Side-chain edits in a nanobody designed against YqfC

The target was sporulation protein YqfC from Lactonifactor: MKHKKPKKLAGDIVNTLQIPRDLAYRDVVVTIVGSSELYIENYKSILEYEDWGILVQTKKGKIRVEGRNLKIEYYTSEEMKIQGCILHVYHE

The starting binder was a 120-residue nanobody: DVQLVESGGGLVQPGGSLRLSCAASGDISSIVIMGWYRQAPGKQRELVATISSGGTTNYADSVKGRFTISRDNAKNTVYLQMNSLRPEDTAVYYCNAKSVRRGEGPVDYWGQGTLVTVSS

A model of the two together, with the target as the first chain:
């Protein structure tokens, strides 16, 4: 049976390898869809939020998204969707 | 309908310290970030420090090691401890809170500002 993606259960560890929540954080995953949509999975917290820039904390550092008219369309404990004109995405 | 009230500004000599406070009230459950911005005369407003609802902090390079942001969740109050103040820190300091609203950019709430003057 195929193992379920951690993002569905990253904050709520499911099953036999019970890992404390702070140790269960996975590497950040950034998915860019076209030039206007970006998803961040496995982030910890939002550090800066401007229409020109969004900064999030991850397990191993920070991810900065730069652009124009940026907005967080939604967020959960482990996933967010950013929409707008995406110009740069990088580790800080 | 989030209200932010700053206090703690004033006149201080270089090398001195001040502690700013920002009390939040109203519909605060949607706030994801609180922080401090500052604006000196003739300059654009700049980020100083932020703190997430979970307590993670972030600082502008110009204040790292001198300023500390903290929060007291029981009082819904955010503090900025400013040490080793310099004349270039002179500005009006504004408390800011940001919330997320689906389909919109950052929803900003601002305090009225508190003046910090660093002068000999």
């Amino acid at each position: 049976m195929k193992h379920k993606k951690p993002k569905k259960l990253a904050g709520d560890i499911v099953n036999t390898l019970q890992i404390p929540r702070d140790l269960a954080y996975r590497d950040v995953v950034v998915t860019i869809v076209g030039s206007s949509e970006l998803y961040i999975e496995n982030y910890k917290s939002i550090l800066e939020y401007e229409d020109w820039g969004i900064l999030v904390q991850t397990k191993k550092g920070k991810i900065r998204v730069e652009g124009r008219n940026l907005k967080i369309e939604y967020y959960t404990s482990e996933e967010m969707k950013i929409q707008g004109c995406i110009l740069h995405v990088y580790h800080e | 309908d989030v209200q932010l009230v700053e206090s703690g500004g004033g006149l201080v000599q270089p090398g001195g310290s001040l502690r700013l406070s920002c009390a939040a009230s109203g519909d605060i459950s949607s706030i994801v970030i609180m922080g401090w911005y500052r604006q000196a005369p003739g300059k654009q407003r700049e980020l100083v420090a932020t703190i997430s609802s979970g307590g993670t902090t972030n600082y502008a390079d110009s204040v790292k090691g001198r300023f500390t942001i903290s929060r007291d969740n029981a009082k819904n109050t955010v503090y900025l401890q400013m040490n080793s103040l310099r004349p270039e820190d002179t500005a009006v300091y504004y408390c800011n809170a940001k919330s997320v609203r689906r389909g919109e950019g950052p929803v900003d709430y601002w305090g009225q500002g508190t003046l910090v003057t660093v002068s000999s």

The site centred on the target strand from Ser45 to Glu50, with Gln57 and Lys62 on one side and Lys71, Ile72 and Tyr75 on the other. Numbering runs sequentially along each chain, not by an antibody scheme. All structures and binding outcomes were computed, and none was measured.

Round 1. Changing glycine 103 to proline in CDR3 was predicted to leave a much poorer binder than the starting design. The glycine backbone had hydrogen-bonded to target Lys71, whereas the variant could not be placed reliably. Proline restricts the backbone and lacks an amide hydrogen, which may have disturbed the loop.

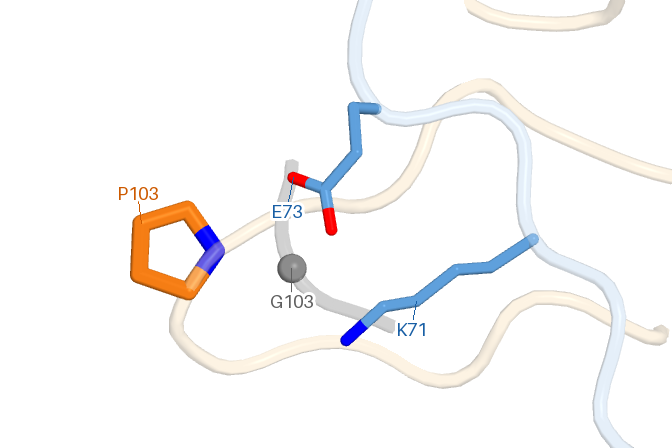
Glycine 103 to proline, overlaid on the earlier pose near Lys71 and Glu73, with the old residue gray, the new one orange and target residues blue. Dashes in these pictures mark polar contacts in a single prediction; the description keeps to bonds found in a majority of the models.

Round 2. With valine 100 changed to phenylalanine in CDR3, predicted affinity came out far behind. Valine had rested against target Tyr49, Ile72 and Tyr75. The ring kept Ile72 and Tyr75 and reached Glu73 and Tyr74, but left Tyr49, while binder Asp108 came near the like-charged target Glu50. The larger side chain probably displaced the loop.

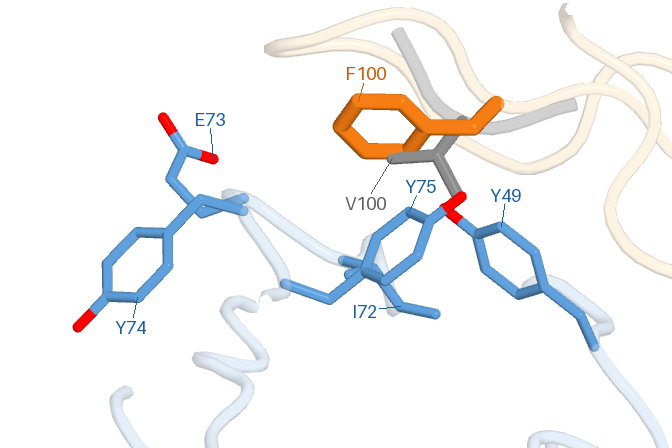
Valine 100 to phenylalanine, with target Tyr49, Ile72, Glu73, Tyr74 and Tyr75.

Round 3. On changing asparagine 58 to tyrosine in CDR2, modelled binding went down sharply. Asparagine had lain against target Leu47 and hydrogen-bonded to Glu48 and Lys62. The variant had no dependable pose, but a bulky ring seemed unlikely to reproduce the small amide's bonds.

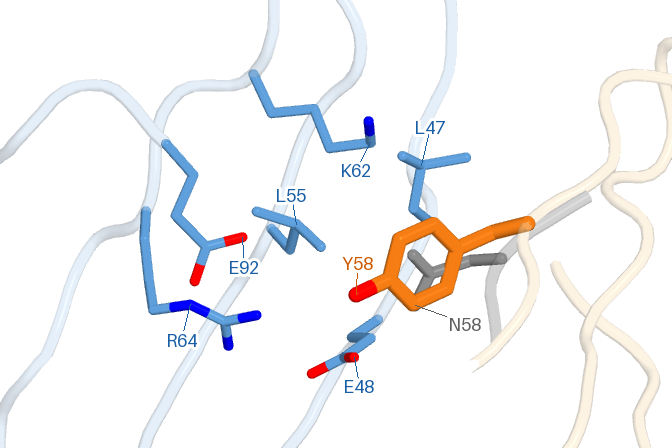
Asparagine 58 to tyrosine, with target Leu47, Glu48, Lys62 and their neighbours.

Round 4. Changing glycine 105 to tyrosine in CDR3 was expected to weaken binding greatly. Glycine had only grazed target Tyr49, Leu70 and Lys71. The variant's position was uncertain, so its contacts offered no explanation.

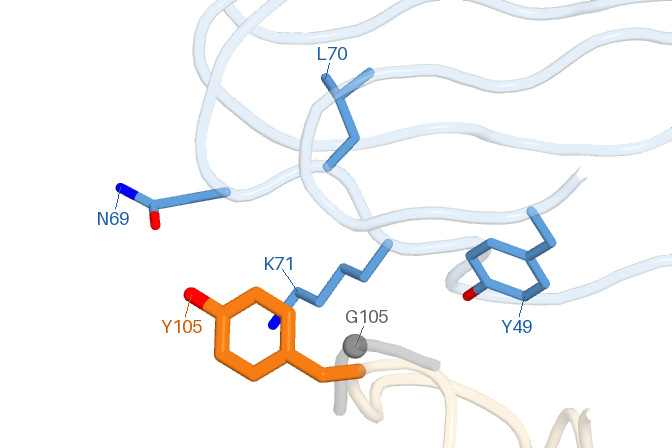
Glycine 105 to tyrosine, with target Tyr49, Asn69, Leu70 and Lys71.

Round 5. With lysine 98 to threonine and valine 100 to threonine, both in CDR3, predicted engagement faded markedly. Lysine had lain along target Tyr49, hydrogen-bonded to its backbone and formed a salt bridge with Glu50. No credible pose emerged. Threonine lacks lysine's reach and charge, and is more polar than valine at a hydrophobic patch, but neither edit could be blamed alone.

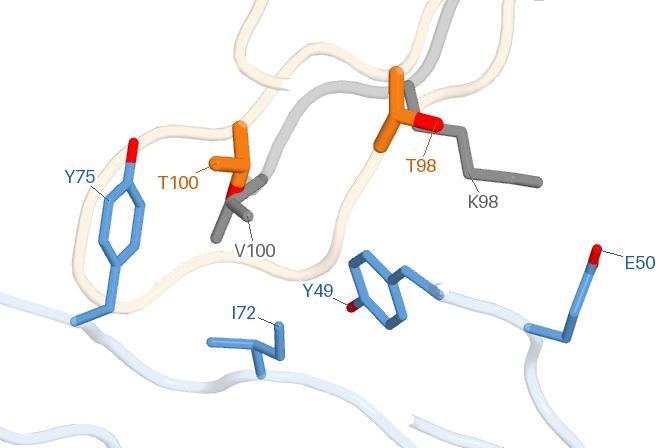
Lysine 98 and valine 100 to threonine, overlaid on the earlier pose with target Tyr49, Glu50, Ile72 and Tyr75.

Round 6. Changing glycine 103 to tyrosine was predicted to give a far poorer binder. The backbone hydrogen bond to target Lys71 gave way to contact with Glu73, and binder Ile33 picked up target Leu47. These additions evidently did not compensate for replacing glycine.

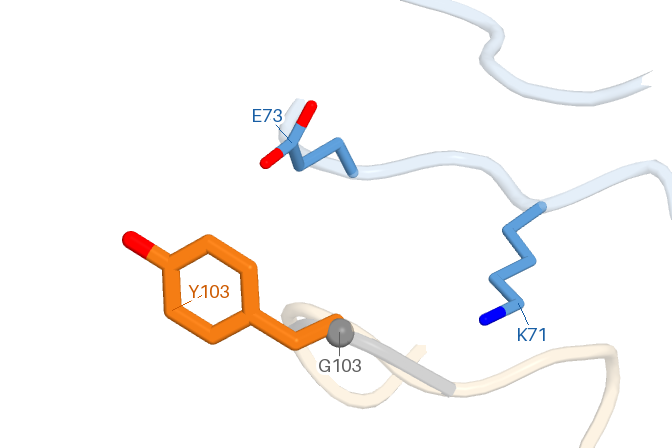
Glycine 103 to tyrosine, with target Lys71 and Glu73.

Round 7. For valine 32 to isoleucine in CDR1, computed affinity came out ahead. Valine had touched target Tyr75, and isoleucine kept that contact while reaching Ile46. The extra carbon probably filled hydrophobic space without sacrificing the branched shape. This variant became the working design.

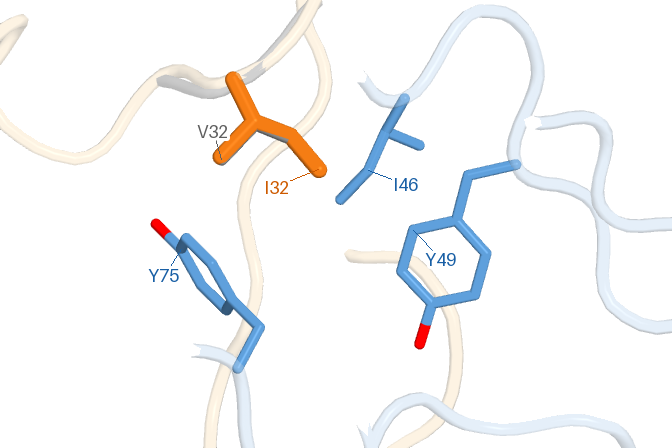
Valine 32 to isoleucine, with target Ile46, Tyr49 and Tyr75.

Round 8. When glycine 103 was changed to leucine, predicted binding fell well below that of the working design. Here glycine had only brushed target Lys71 and Glu73, and leucine merely brushed Lys71. So small a difference in contacts did not explain the drop.

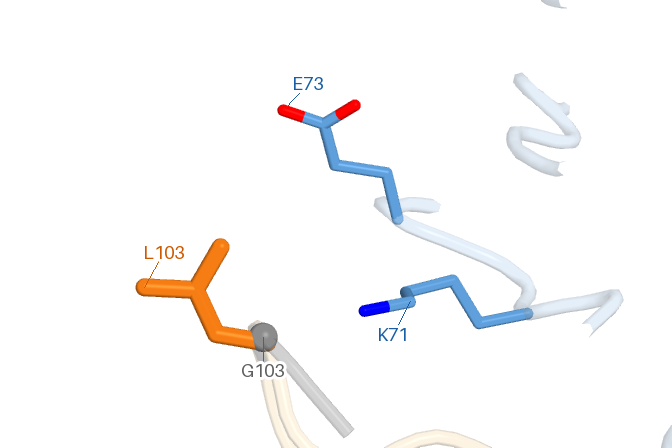
Glycine 103 to leucine, with target Lys71 and Glu73.

Round 9. Changing glycine 105 to tyrosine, now alongside Ile32, was expected to weaken binding substantially. Where glycine had made only glancing contact, the ring leaned on target Lys71. However, binder Pro106 lost target Glu50 and Asp51, and binder Thr56 lost target Gln57, suggesting that the bulk shifted the nanobody.

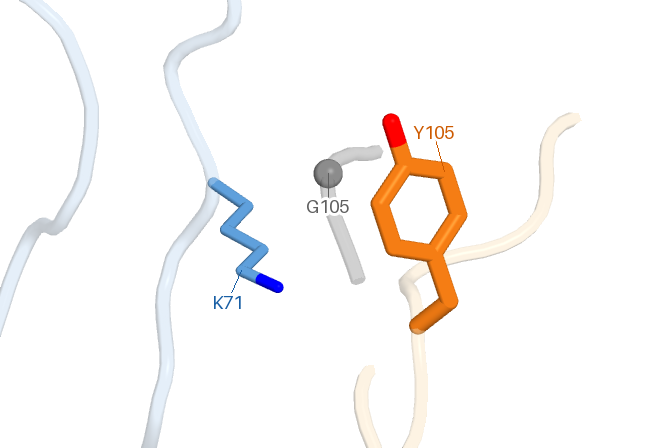
Glycine 105 to tyrosine beside target Lys71, with the old binder overlaid on the new pose.

Round 10. With glycine 103 to alanine, modelled engagement dropped steeply. Alanine formed a backbone hydrogen bond to target Lys71, which the working design lacked, so contacts did not account for the result. Since every replacement here had fared badly, the loop may have needed a backbone shape that only glycine readily adopts.

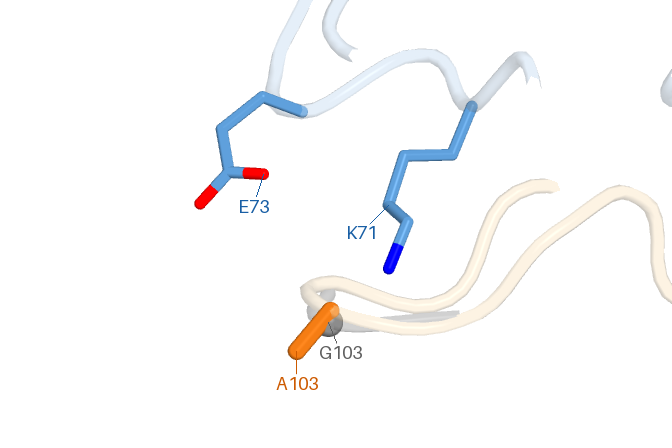
Glycine 103 to alanine, with target Lys71 and Glu73.

Round 11. Threonine 50 to valine in CDR2, together with lysine 98 to glutamate, was predicted to leave a much poorer binder. No reliable pose was found. Valine lacked the hydroxyl to bond with the backbone of target Leu47, and glutamate put a negative charge where lysine had paired with target Glu50. Either edit could have been responsible.

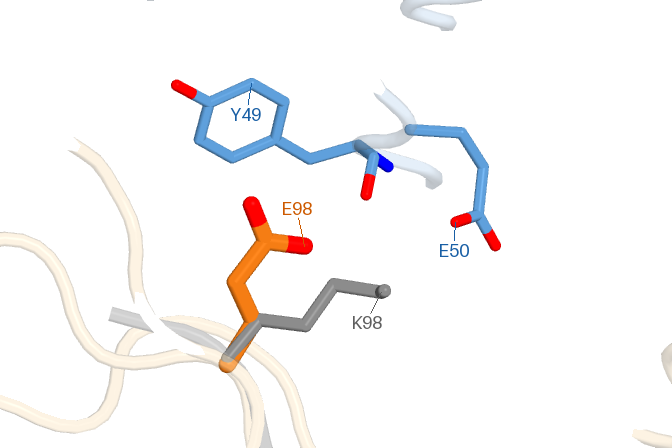
Lysine 98 to glutamate, overlaid on the earlier pose with target Tyr49 and Glu50.

Round 12. For threonine 56 to aspartate in CDR2, predicted affinity surpassed that of the working design. Aspartate kept the hydrogen bond to target Ser45 and the contact with Gln57, gave up Leu47, and gained a salt bridge to Lys44. Binder Ser52 also bonded to target Ser45, and binder Asn58 reached target Leu55. A short acid apparently suited this polar, positively charged end of the strand, and the edit was carried forward.

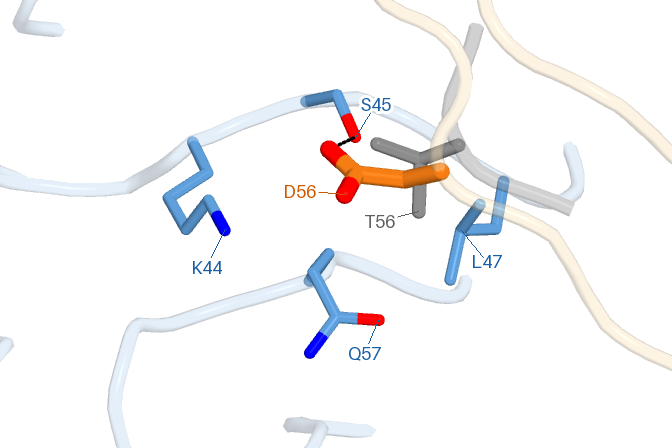
Threonine 56 to aspartate, with target Lys44, Ser45, Leu47 and Gln57.

Round 13. On changing proline 106 to leucine in CDR3, computed binding went down heavily. Proline had sat against target Tyr49, Glu50 and Asp51. Leucine retained only Tyr49, and binder Val100 lost target Ile72. The rigid proline ring may have held the loop in place.

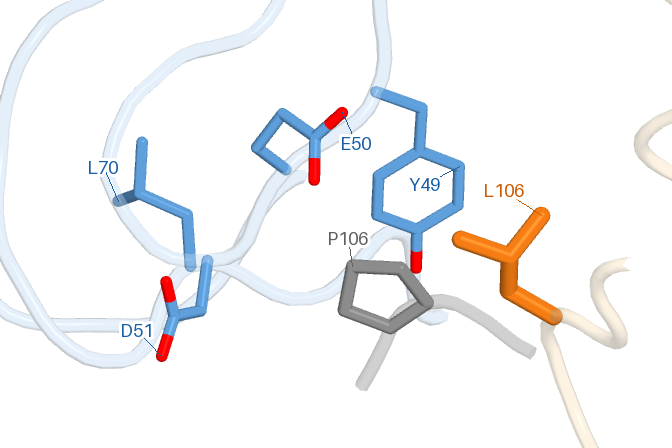
Proline 106 to leucine, with target Tyr49, Glu50, Asp51 and Leu70.

Round 14. Changing threonine 50 to tyrosine was expected to weaken binding considerably. Tyrosine kept the hydrogen bond to the target Leu47 backbone and added one to Glu48. Despite small gains elsewhere, binder Tyr37 lost its bond to target Glu50, binder Leu47 left target Glu48, and binder Asn58 left target Leu47. The ring probably pushed its neighbours off the strand.

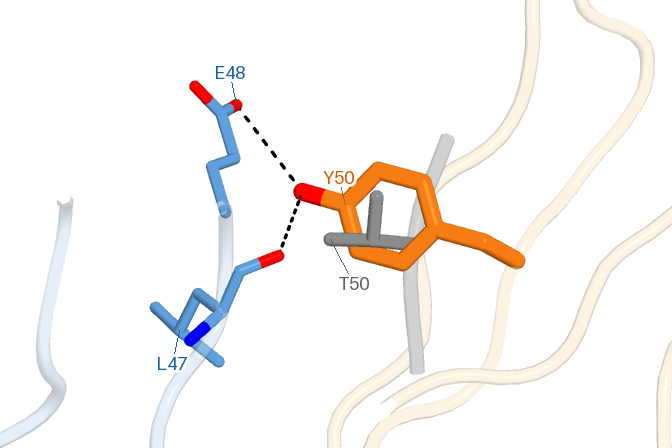
Threonine 50 to tyrosine, with target Leu47 and Glu48.

Round 15. With isoleucine 33 to tyrosine in CDR1 and threonine 57 to tyrosine in CDR2, predicted engagement intensified. Tyr33 preserved isoleucine's contacts with target Ile46, Leu47 and Glu48 and added a hydrogen bond to the Tyr49 backbone, plausibly combining a broad surface with a well-placed hydroxyl. Thr57 had hardly met the target, whereas Tyr57 bonded through its backbone to target Lys62. Binder Asn58 traded its own bond to Lys62 for simple contact, and binder Ile32 reached target Tyr49. The edits could not be credited separately, and both entered the working design.

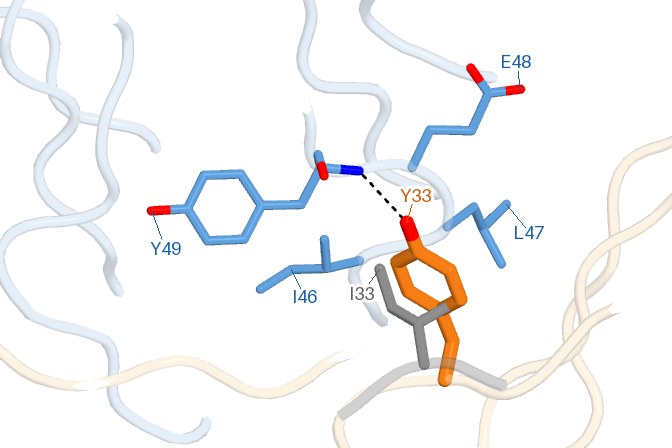
Isoleucine 33 to tyrosine, with target Ile46, Leu47, Glu48 and Tyr49.

Round 16. Changing glycine 105 to aspartate was predicted to leave binding about unchanged. Aspartate formed a salt bridge with target Lys71, which glycine had only skimmed. Binder Ile32, Tyr37 and Val100 lost their contacts with target Tyr49, Glu50 and Ile72 respectively, perhaps cancelling the gain. The edit was not kept.

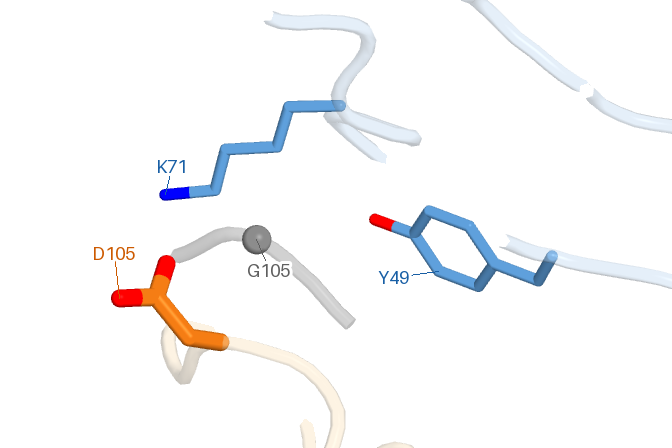
Glycine 105 to aspartate, with target Tyr49 and Lys71.

The best design came from round 15 and carried the Ile32, Tyr33, Asp56 and Tyr57 edits. It had a confidently modelled interface and was predicted to bind far better than the starting nanobody.

Its sequence was: DVQLVESGGGLVQPGGSLRLSCAASGDISSIIYMGWYRQAPGKQRELVATISSGGDYNYADSVKGRFTISRDNAKNTVYLQMNSLRPEDTAVYYCNAKSVRRGEGPVDYWGQGTLVTVSS

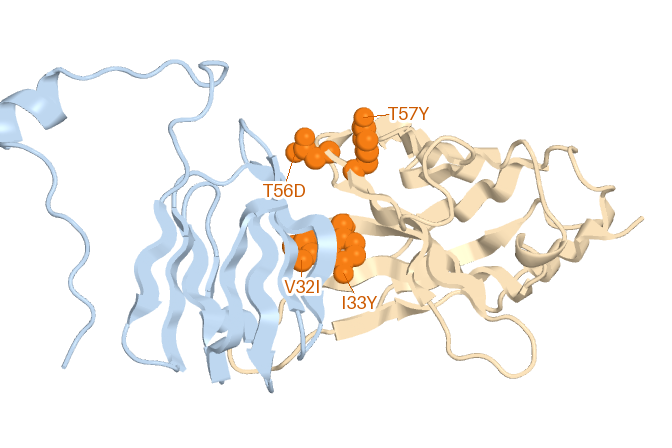
The final complex, with the target pale blue, the binder pale orange and side chains that differ from the start as orange spheres.

The predictions favored a binder that followed the target strand from Lys44 to Glu50 and matched its chemistry. At the Lys44 and Ser45 end, that meant an acid at binder position 56, supported by Ser52. Along the middle, the best design used small polar Thr50 and Asn58, with Tyr33 covering the strand and Tyr57, introduced with it, bonding to target Lys62. Target Glu50 was met by the positive charge of Lys98 and a hydrogen bond from Tyr37. The hydrophobic surface of target Ile46, Tyr49, Ile72 and Tyr75 suited branched aliphatic side chains, isoleucine at binder position 32 and valine at 100.

In CDR3, the predictions favored keeping Gly103 and Pro106, with glycine or aspartate at 105. They disfavored aromatic bulk at binder positions 50, 58, 100 and 105, and both paired edits that removed Lys98. New contacts tended to help when they left the surrounding interface largely intact.